The target is the alpha amylase catalytic region from the Bacteroidota/Chlorobiota group.

Target sequence: MKKLYIALLAAVVATSTYAQEQEVSQSWSSNRPDGHAPISVMGDHTHKKGEFMFSYRYMNMQMNDLKRGNDDVSFDSVLLPNGGEYMVTPTDMPMNMHMLGGMYAVSDKVTLEAMLGYTSMDMEHLTAMGGTFSTASSGITDLKLSALYTVFNKNRQQLHGKVGVSLPTGSIDEMDVTPVSNGNEVILPYPMQIGSGTVDALLGATFLWQTDRFSGGNQVNGVIRTGTNDRDYRLGNVYSLDNWIAYKTADWISFSARVKGSVVSEIDGANPDLNPLMVITADTRNSGGTYIDGGLGFNLYAYKGALKNVRLGVEVATPLLQDVNGVQLKRKETVTVGLQYSL

Starting binder sequence: DKKTELKRELMRDLLKLYKEFRKNGNKNKFLKDLKKKIKKFFKEMDDDDEDMQKDFEKLLKKYGDFPESFGDDDDDDDLFFYFMYNLMNMFR

Here is the predicted structure of the unmutated complex.
């Protein structure tokens, strides 16, 4: 009698252990709240043949104060006559971006992606004579088209590559009125332009892993500029390494932490309609740098009911390091909110 | 390089002269010293560019012959800033 109960209990434990081992050997799956990366990460996942996904993201970045290299510096330190070399410096620039995305899997190995946004920026300035003025720009971004290729998906791990193109649909002709323009519009310096003006190559790779309660990933990206735009310059290349971990608290919510490193190259060439002696943002030596950002966020996932397959992501990121070339506006917090829907 | 350094030195010197004028209100000294600095700058840059010197003399006359615009208020700051902008654009 007792030996039979012990034998049945051992058989139940053994079959439960075997079922668990079978579960662990399955493919990586997106059917959980942390099945998508933190909302700030693009191109993070692939789809099954015939699936569509639509996304909308809103991003706000605050920028105020100045950095020279890795040091905080005053506005007076960049202004003539005693401390600096320029007549004008920016003081702050909030940036807002609205991004639409679509994905479609033509096969279980190939997912196509398209992304288009709308950006707006307002820049405040201080002059060497103590005056202030504002400029503004807004418009559609460069259109990005990519293909994601699944290299493998096994043992709860996935690797995919990305190749794509950024088309110069964003303006490099943004203008505004300044105190020195005599009521006429003049071309705005480099940070106020919307697009690159070049055809850019998009390259990347993403590694994903998961356990029952944890997930994470690593993503490399490159934006490689080709040629020189119609205003005689080329934006710097962008290289990044994005790393995150998430915890699935429940089937409908996960929390994440992210660390991103990036390098932005200096602008090559110069816009002949800008005067680099007047304002720091017109001097290409004040472009590019090295950045490390930290982010915390959460993902909501409707896995059943009327809103099935709807996802909401929120992230707040902050600079942990910014080592800029020359002197530039200091980056502050970035807030990203997004909605995603798969068919 | 060397021409860029001369342009920066001129900008610094002219702004210093203007800030001294804003403190002491001496218009005649300001305009006299400003003309001296700019003429010295042209001598150091390139004596062969007489068309640029003529264009500069026109600019200087236009802004230097408005003494009621200098010495009163915020209009002086805007006028000087506009003058500096046009001057720097001539030397690009």
């Amino acid at each position: 009698m007792k030996k039979l109960y012990i034998a049945l209990l051992a058989a139940v434990v053994a079959t439960s252990t075997y079922a668990q081992e079978q579960e662990v050997s399955q493919s990586w799956s997106s059917n959980r709240p942390d099945g998508h990366a933190p909302i700030s990460v693009m191109g993070d996942h692939t789809h099954k043949k015939g699936e569509f996904m639509f996304s909308y993201r809103y991003m706000n970045m605050q920028m105020n104060d100045l950095k020279r290299g890795n040091d905080d510096v005053s506005f007076d330190s960049v202004l003539l006559p005693n401390g600096g070399e320029y007549m004008v410096t920016p003081t702050d620039m909030p940036m807002n971006m609205h991004m639409l995305g679509g994905m479609y899997a033509v096969s279980d190995k190939v997912t196509l992606e398209a992304m288009l946004g709308y950006t707006s920026m307002d820049m405040e300035h201080l002059t060497a004579m103590g005056g202030t003025f504002s400029t503004a720009s807004s418009g559609i971004t460069d259109l990005k088209l990519s293909a994601l290729y699944t290299v493998f998906n096994k043992n709860r791990q996935q690797l995919h590559g990305k190749v794509g193109v950024s088309l110069p649909t964003g303006s490099i002709d943004e203008m505004d009125v300044t105190p020195v323009s005599n009521g006429n519009e003049v071309i705005l310096p480099y940070p106020m332009q919307i697009g690159s003006g070049t055809v850019d190559a998009l390259l990347g790779a993403t590694f994903l892993w998961q356990t029952d309660r944890f997930s994470g990933g690593n993503q490399v990206n490159g934006v490689i500029r080709t040629g020189t735009n119609d205003r005689d310059y080329r934006l710097g290349n962008v290289y990044s390494l994005d790393n995150w971990i998430a915890y699935k608290t429940a089937d409908w919510i996960s929390f994440s932490a992210r660390v991103k490193g990036s390098v932005v190259s200096e602008i090559d060439g110069a816009n002949p309609d800008l005067n680099p002696l007047m304002v720091i943002t017109a001097d290409t030596r004040n472009s590019g740098g090295t950045y490390i950002d930290g982010g915390l966020g959460f993902n909501l996932y409707a896995y059943k009911g009327a809103l099935k397959n709807v996802r909401l992501g929120v992230e707040v990121a902050t600079p942990l390091l910014q080592d800029v070339n020359g002197v530039q506006l200091k980056r502050k917090e970035t807030v990203t909110v997004g909605l995603q829907y798969s068919l | 390089d060397k021409k860029t350094e001369l342009k920066r030195e001129l900008m610094r010197d002219l702004l210093k002269l203007y800030k001294e004028f804003r403190k002491n209100g001496n218009k005649n000294k300001f305009l006299k010293d400003l003309k001296k600095k700019i003429k010295k700058f042209f001598k150091e840059m390139d004596d062969d560019d007489e068309d640029m010197q003529k264009d500069f003399e026109k600019l200087l006359k236009k802004y230097g012959d408005f003494p009621e615009s200098f010495g009163d208020d915020d209009d002086d700051d805007d006028l000087f800033f506009y003058f500096m902008y046009n001057l720097m654009n001539m030397f690009r």

All structures and binding effects here are computed predictions that await experimental testing.

The first variant makes the binder substitutions Arg8→Ile, Arg12→Trp and Phe80→His. In helix 1, Arg8 forms a salt bridge with target Glu85, and Arg12 hydrogen-bonds to the target backbone at Pro81 and Gly84. In helix 4, Phe80 rests on target Met129. Predicted binding is sharply down. No reliable pose emerges, so the cost of losing the arginines' polar contacts can only be inferred.

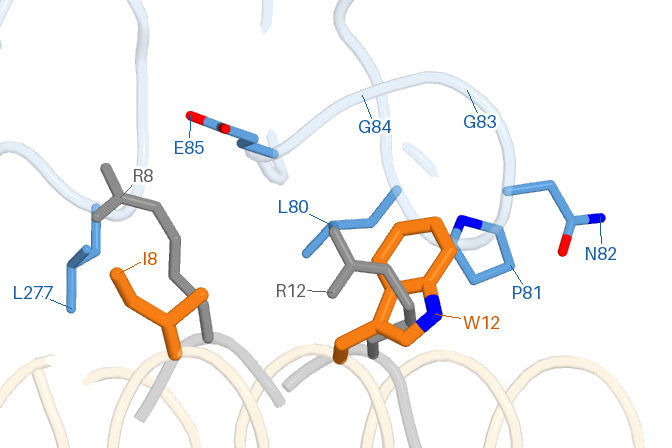
Arg12→Trp and Arg8→Ile are overlaid on the earlier pose near target Pro81 and Glu85, with old side chains gray, new ones orange and target residues blue. Here and below, any dashes link polar atoms that lie close in one sampled model; some don't hold up in repeat predictions, and the text doesn't count them.

Met11→Leu, Leu15→Ala, Phe80→Leu and Tyr85→Val alter residues that together cover a hydrophobic target surface including Leu80, Met87, Met129, Val180 and Leu277. The set is likely detrimental to binding relative to the working design, still the starting sequence. Leu11 misses target Met87 and Leu277, while Ala15 loses target Met129 and Leu80 of the binder only grazes it. The shorter side chains probably cover this surface less well.

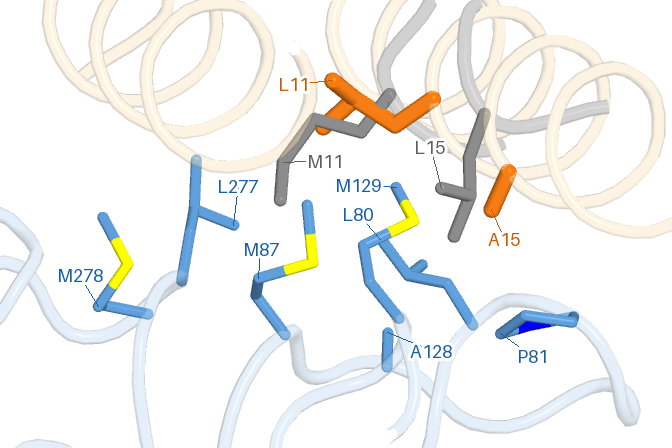
Leu15→Ala and Met11→Leu are shown with target Leu80, Met87, Met129 and Leu277.

The next variant combines Arg12→Asp, Lys16→Asn, Asn89→Val and Arg92→Met. Arg12 and Lys16 touch target Pro81, while Asn89 hydrogen-bonds to target Asn275 and Arg92 to the backbone of target Pro272. The computed effect is to weaken binding greatly. The binder cannot be placed with confidence, plausibly because both contacting regions lose hydrogen-bond donors.

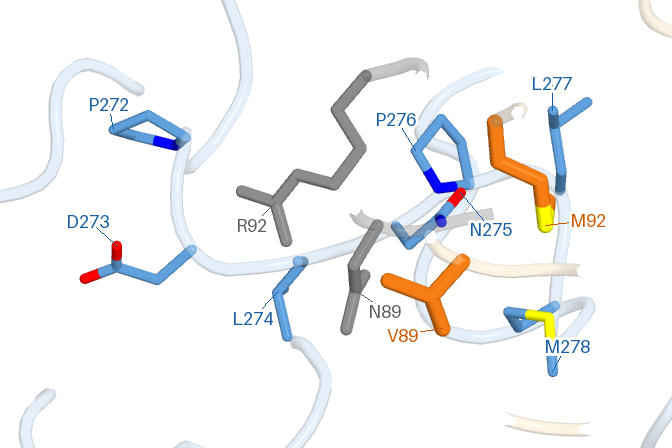
Arg92→Met and Asn89→Val are overlaid on the earlier pose near target Pro272 and Asn275.

Arg8→Glu, Tyr18→Arg and Tyr82→Arg replace the salt-bridge partner of target Glu85 and two rings lying against target Met129 and Val180, respectively. The prediction is that binding falls steeply. There is no dependable pose to inspect, but Glu8 may repel its intended acidic neighbor's carboxylate, and charged groups may suit the nonpolar contacts poorly.

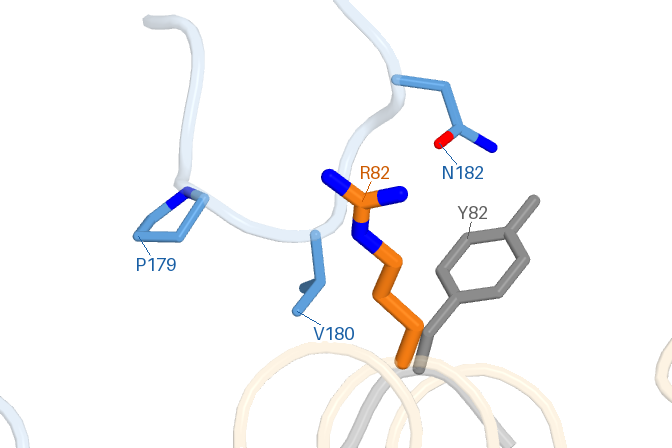
Tyr82→Arg is shown with target Pro179, Val180 and Asn182.

Asp13→Asn and Asp78→Asn neutralize residues in helices 1 and 4 that make no steady target contact. The pair is likely beneficial for binding, and this variant becomes the working design. Asn78 now meets target Pro179, although Tyr85 loses target Met278 and Asn13 stays out of contact. A neutral amide may be easier than a carboxylate to place beside proline, but neither substitution is tested alone.

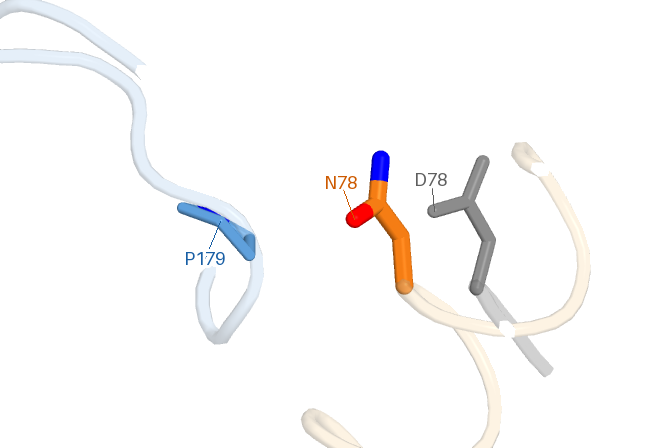
Asp78→Asn is shown beside target Pro179.

Arg8→His, Met11→Gln, Phe81→Leu and Tyr85→Asn come next. Arg8 pairs with target Glu85, Met11 and Phe81 both touch target Met87, and Tyr85 lies against target Val180 and Asn275. Their modelled effect is to weaken binding. Leu81 keeps the ring's contacts and Asn85 hydrogen-bonds to target Asn275, but His8 lacks the salt bridge and Gln11 loses packing against target Met87 and Leu277. New hydrogen bonds from these two to the target backbone apparently fail to compensate.

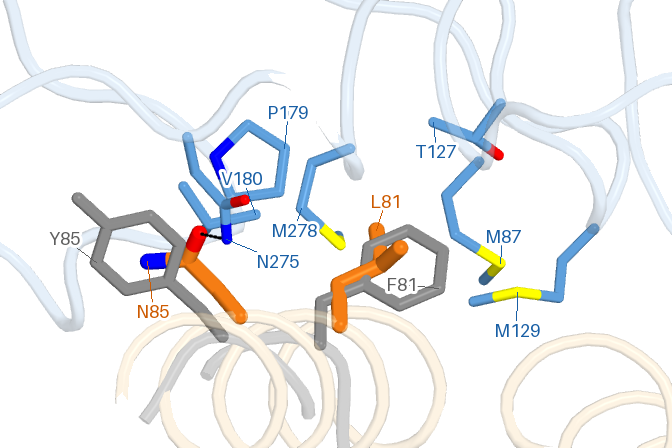
Phe81→Leu and Tyr85→Asn are shown with target Met87, Met129, Val180 and Asn275.

Another variant joins Phe81→Leu and Tyr85→Asn with Phe21→Tyr, at a helix 1 position without steady target contact. Predicted binding is up, and all three are carried forward. Leu81 sits against target Met87, Thr127 and Met129, and Asn85 again bonds to target Asn275. Phe80 gains target Met129, and Met84 and Asn85 reach target Met278, so smaller side chains may let helix 4 settle better. The comparison suggests that the previous variant suffered at position 8 or 11, though Tyr21 could also contribute.

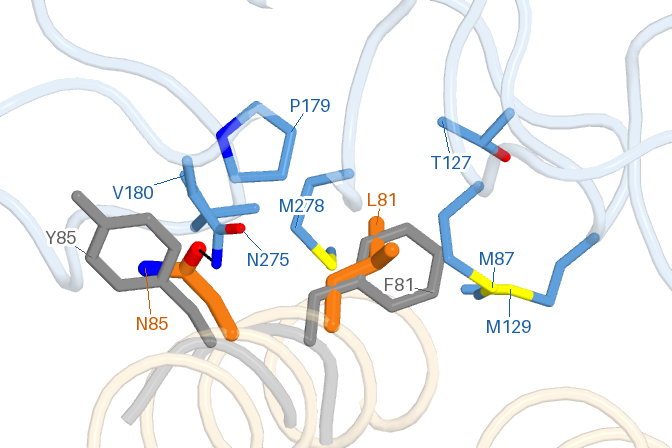
Phe81→Leu and Tyr85→Asn appear among target Thr127, Met129, Asn275 and Met278.

Tyr18→Ile and Leu81→Phe change two residues that touch target Met129. Relative to the working design, they are likely very detrimental to binding. Both keep that contact and Phe81 adds target Pro179, but Met84 and Asn85 lose target Met278, and Asn89 loses its bond to target Asn275. The restored ring may displace helix 4, or the loss of Tyr18 may matter.

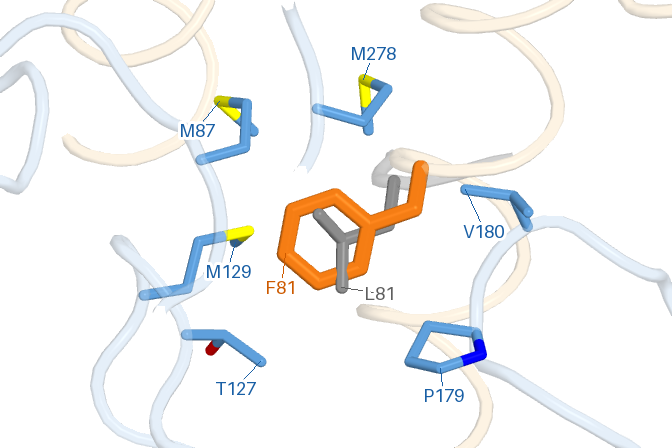
Leu81→Phe is shown with target Met87, Met129, Pro179 and Met278.

Lys16→Leu comes with Asn26→Asp in a loop and Phe30→Tyr and Leu34→Ile in helix 2. Of the old residues, only Lys16 steadily touches the target, at Pro81. The expected effect is to strengthen binding, and all four enter the working design. Leu16 keeps the contact, while Asn85 loses its bond to target Asn275. Leucine plausibly suits the nonpolar proline ring, though the other substitutions may help through the binder's fold.

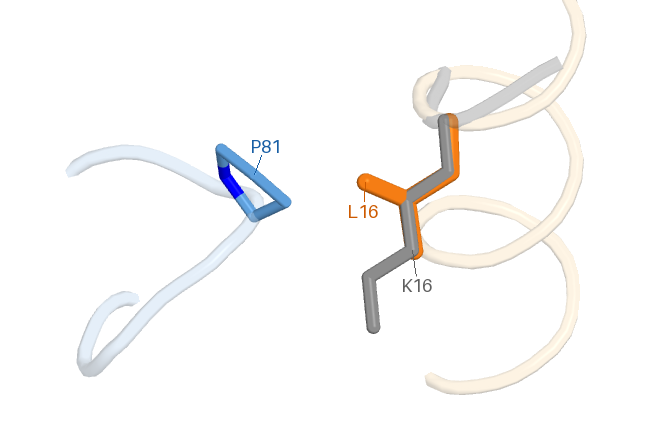
Lys16→Leu is shown beside target Pro81.

Phe80→Tyr and Tyr82→Leu alter helix 4, where Phe80 contacts target Met87 and Met129, and Tyr82 contacts target Ser181 and Asn182. Computed binding is far down. Tyr80 keeps the same partners, Leu82 trades target Ser181 for Val180, and Asn85 regains its hydrogen bond. These contacts do not explain so large a drop.

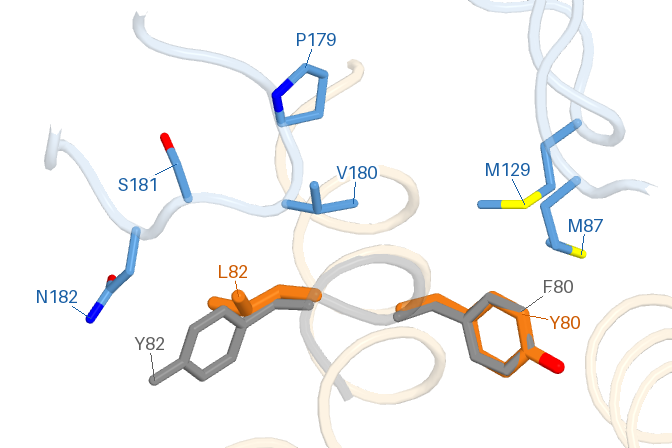
Tyr82→Leu and Phe80→Tyr are shown with target Met87, Met129, Val180 and Asn182.

Met11→Gln, Leu16→Arg, Tyr82→Trp and Arg92→His span the interface. The first three old residues touch target Met87, Pro81 and Asn182, respectively, and Arg92 bonds to the target backbone at Pro272 and Leu274. This combination is likely to harm binding severely. Gln11 retains only target Leu80, Arg16 has no steady partner, Trp82 touches only target Val180, and His92 merely brushes target Pro272. Lost packing and lost hydrogen bonds probably add up.

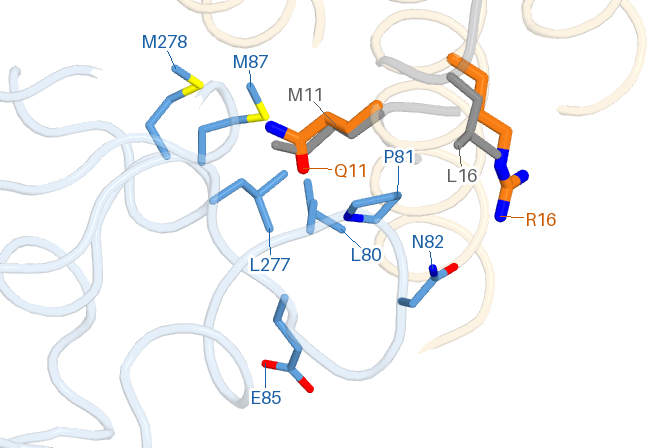
Met11→Gln and Leu16→Arg are shown with target Leu80, Pro81, Met87 and Leu277.

The next substitutions are Thr4→His, Lys19→Phe and Lys39→Gln. Thr4 grazes target Leu277, Lys19 bonds to the backbone of target Ala128, and Lys39 has no steady target contact. They are predicted to leave binding about as it is, and are not kept. His4 rests on target Leu277 and Phe19 on target Pro81 and Met129, so added packing may offset the lost hydrogen bond.

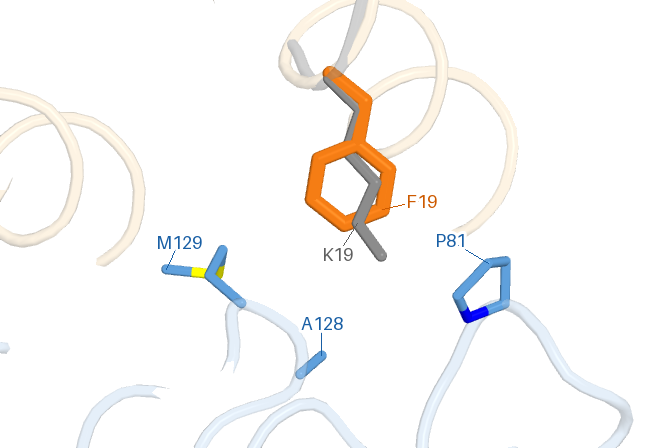
Lys19→Phe is shown with target Pro81, Ala128 and Met129.

Lys7→Ile, Asn78→Gln, Asn85→Tyr and Arg92→Glu change residues that contact target Leu277, Pro179, Val180 and Pro272, respectively. Modelled binding is down by a wide margin. The first three keep their partners, but Glu92 disengages, Met11 loses target Met87 and Met84 loses target Met278. A carboxylate cannot donate hydrogen bonds to backbone carbonyls, which makes Glu92 a plausible cause, alongside the added bulk at position 85.

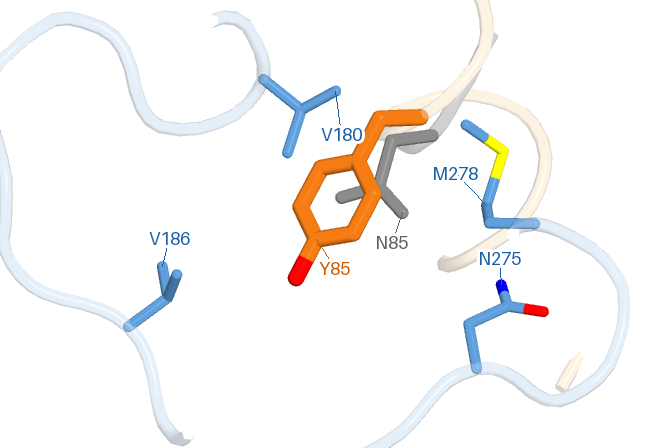
Asn85→Tyr is shown with target Val180, Asn275 and Met278.

Thr4→His returns with Leu16→Met, Ile38→Val and Leu60→His. Thr4 skims target Leu277 and Leu16 touches target Pro81, while Ile38 and Leu60, in helices 2 and 3, lack steady target contacts. The variant is likely detrimental to binding. Met16 keeps its contact and His4 packs against target Leu277, so the interface offers no clear explanation. The other two substitutions may disturb the fold.

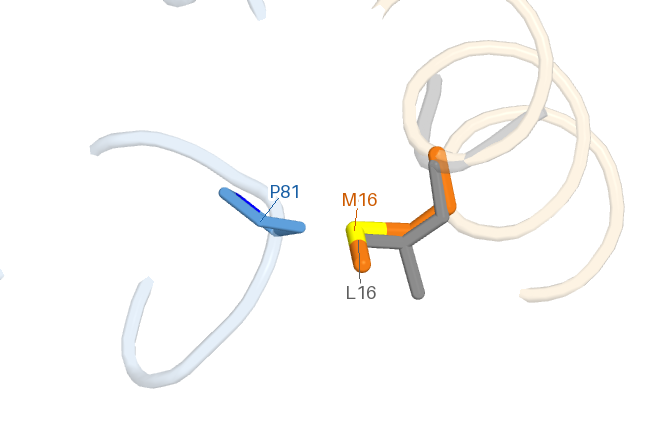
Leu16→Met is shown beside target Pro81.

Arg12→Lys, Asn78→His, Met84→Pro and Met88→Leu replace residues that meet target Pro81, Pro179, Met278 and Leu277, respectively. Their predicted effect is to weaken binding greatly. No trustworthy pose results. Proline may break helix 4, although its effect cannot be separated from the rest.

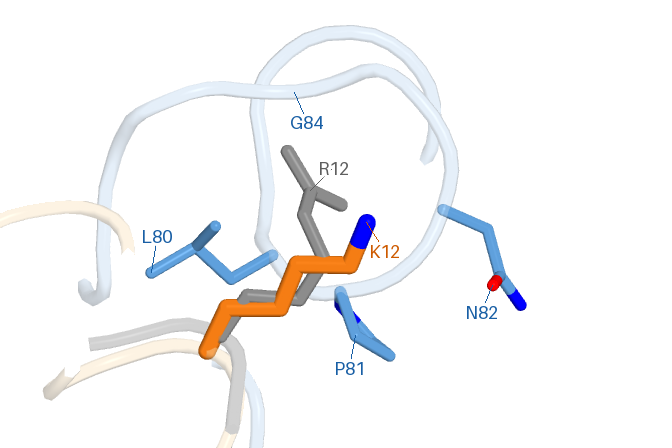
Arg12→Lys is overlaid on the earlier pose near target Leu80, Pro81 and Gly84.

The best design overall carries Asp13→Asn, Lys16→Leu, Phe21→Tyr, Asn26→Asp, Phe30→Tyr, Leu34→Ile, Asp78→Asn, Phe81→Leu and Tyr85→Asn. It has a confidently modelled interface and is predicted to bind far better than the start.

Final binder sequence: DKKTELKRELMRNLLLLYKEYRKNGDKNKYLKDIKKKIKKFFKEMDDDDEDMQKDFEKLLKKYGDFPESFGDDDDDDNLFLYFMNNLMNMFR

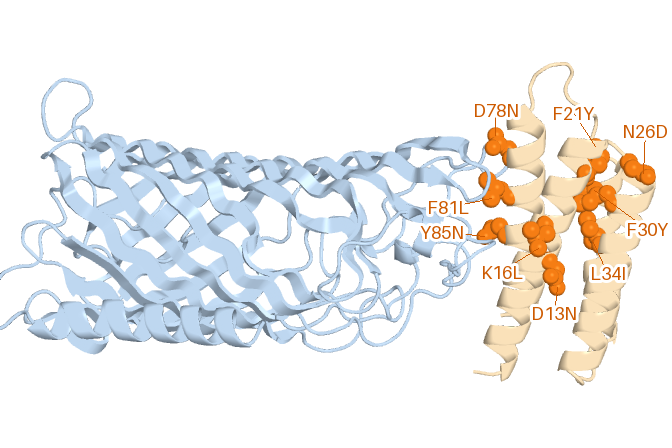
The final complex shows the target in pale blue and the binder in pale orange, with side chains that differ from the start as orange spheres.

The predictions favor a binder whose helices 1 and 4 cover the target's nonpolar loop residues, chiefly Leu80, Pro81, Met87, Met129, Leu277 and Met278. On the binder, this calls for hydrophobic Met11, Leu15, Leu16, Leu81, Met84 and Met88, aromatic Tyr18, Phe80 and Tyr82, and compact, neutral asparagines at 78 and 85. Polar contacts complete the interface: Arg8 pairs with target Glu85, Asn89 bonds to target Asn275, and Arg12 and Arg92 bond to the target backbone. Binder position 19 appears more tolerant.

Because the substitutions come in groups, each individual preference is an inference. With that limit, the predictions favor keeping the three arginines and avoiding shorter or polar residues at binder positions 11 and 15, bulky rings at 81 and 85, and proline within helix 4.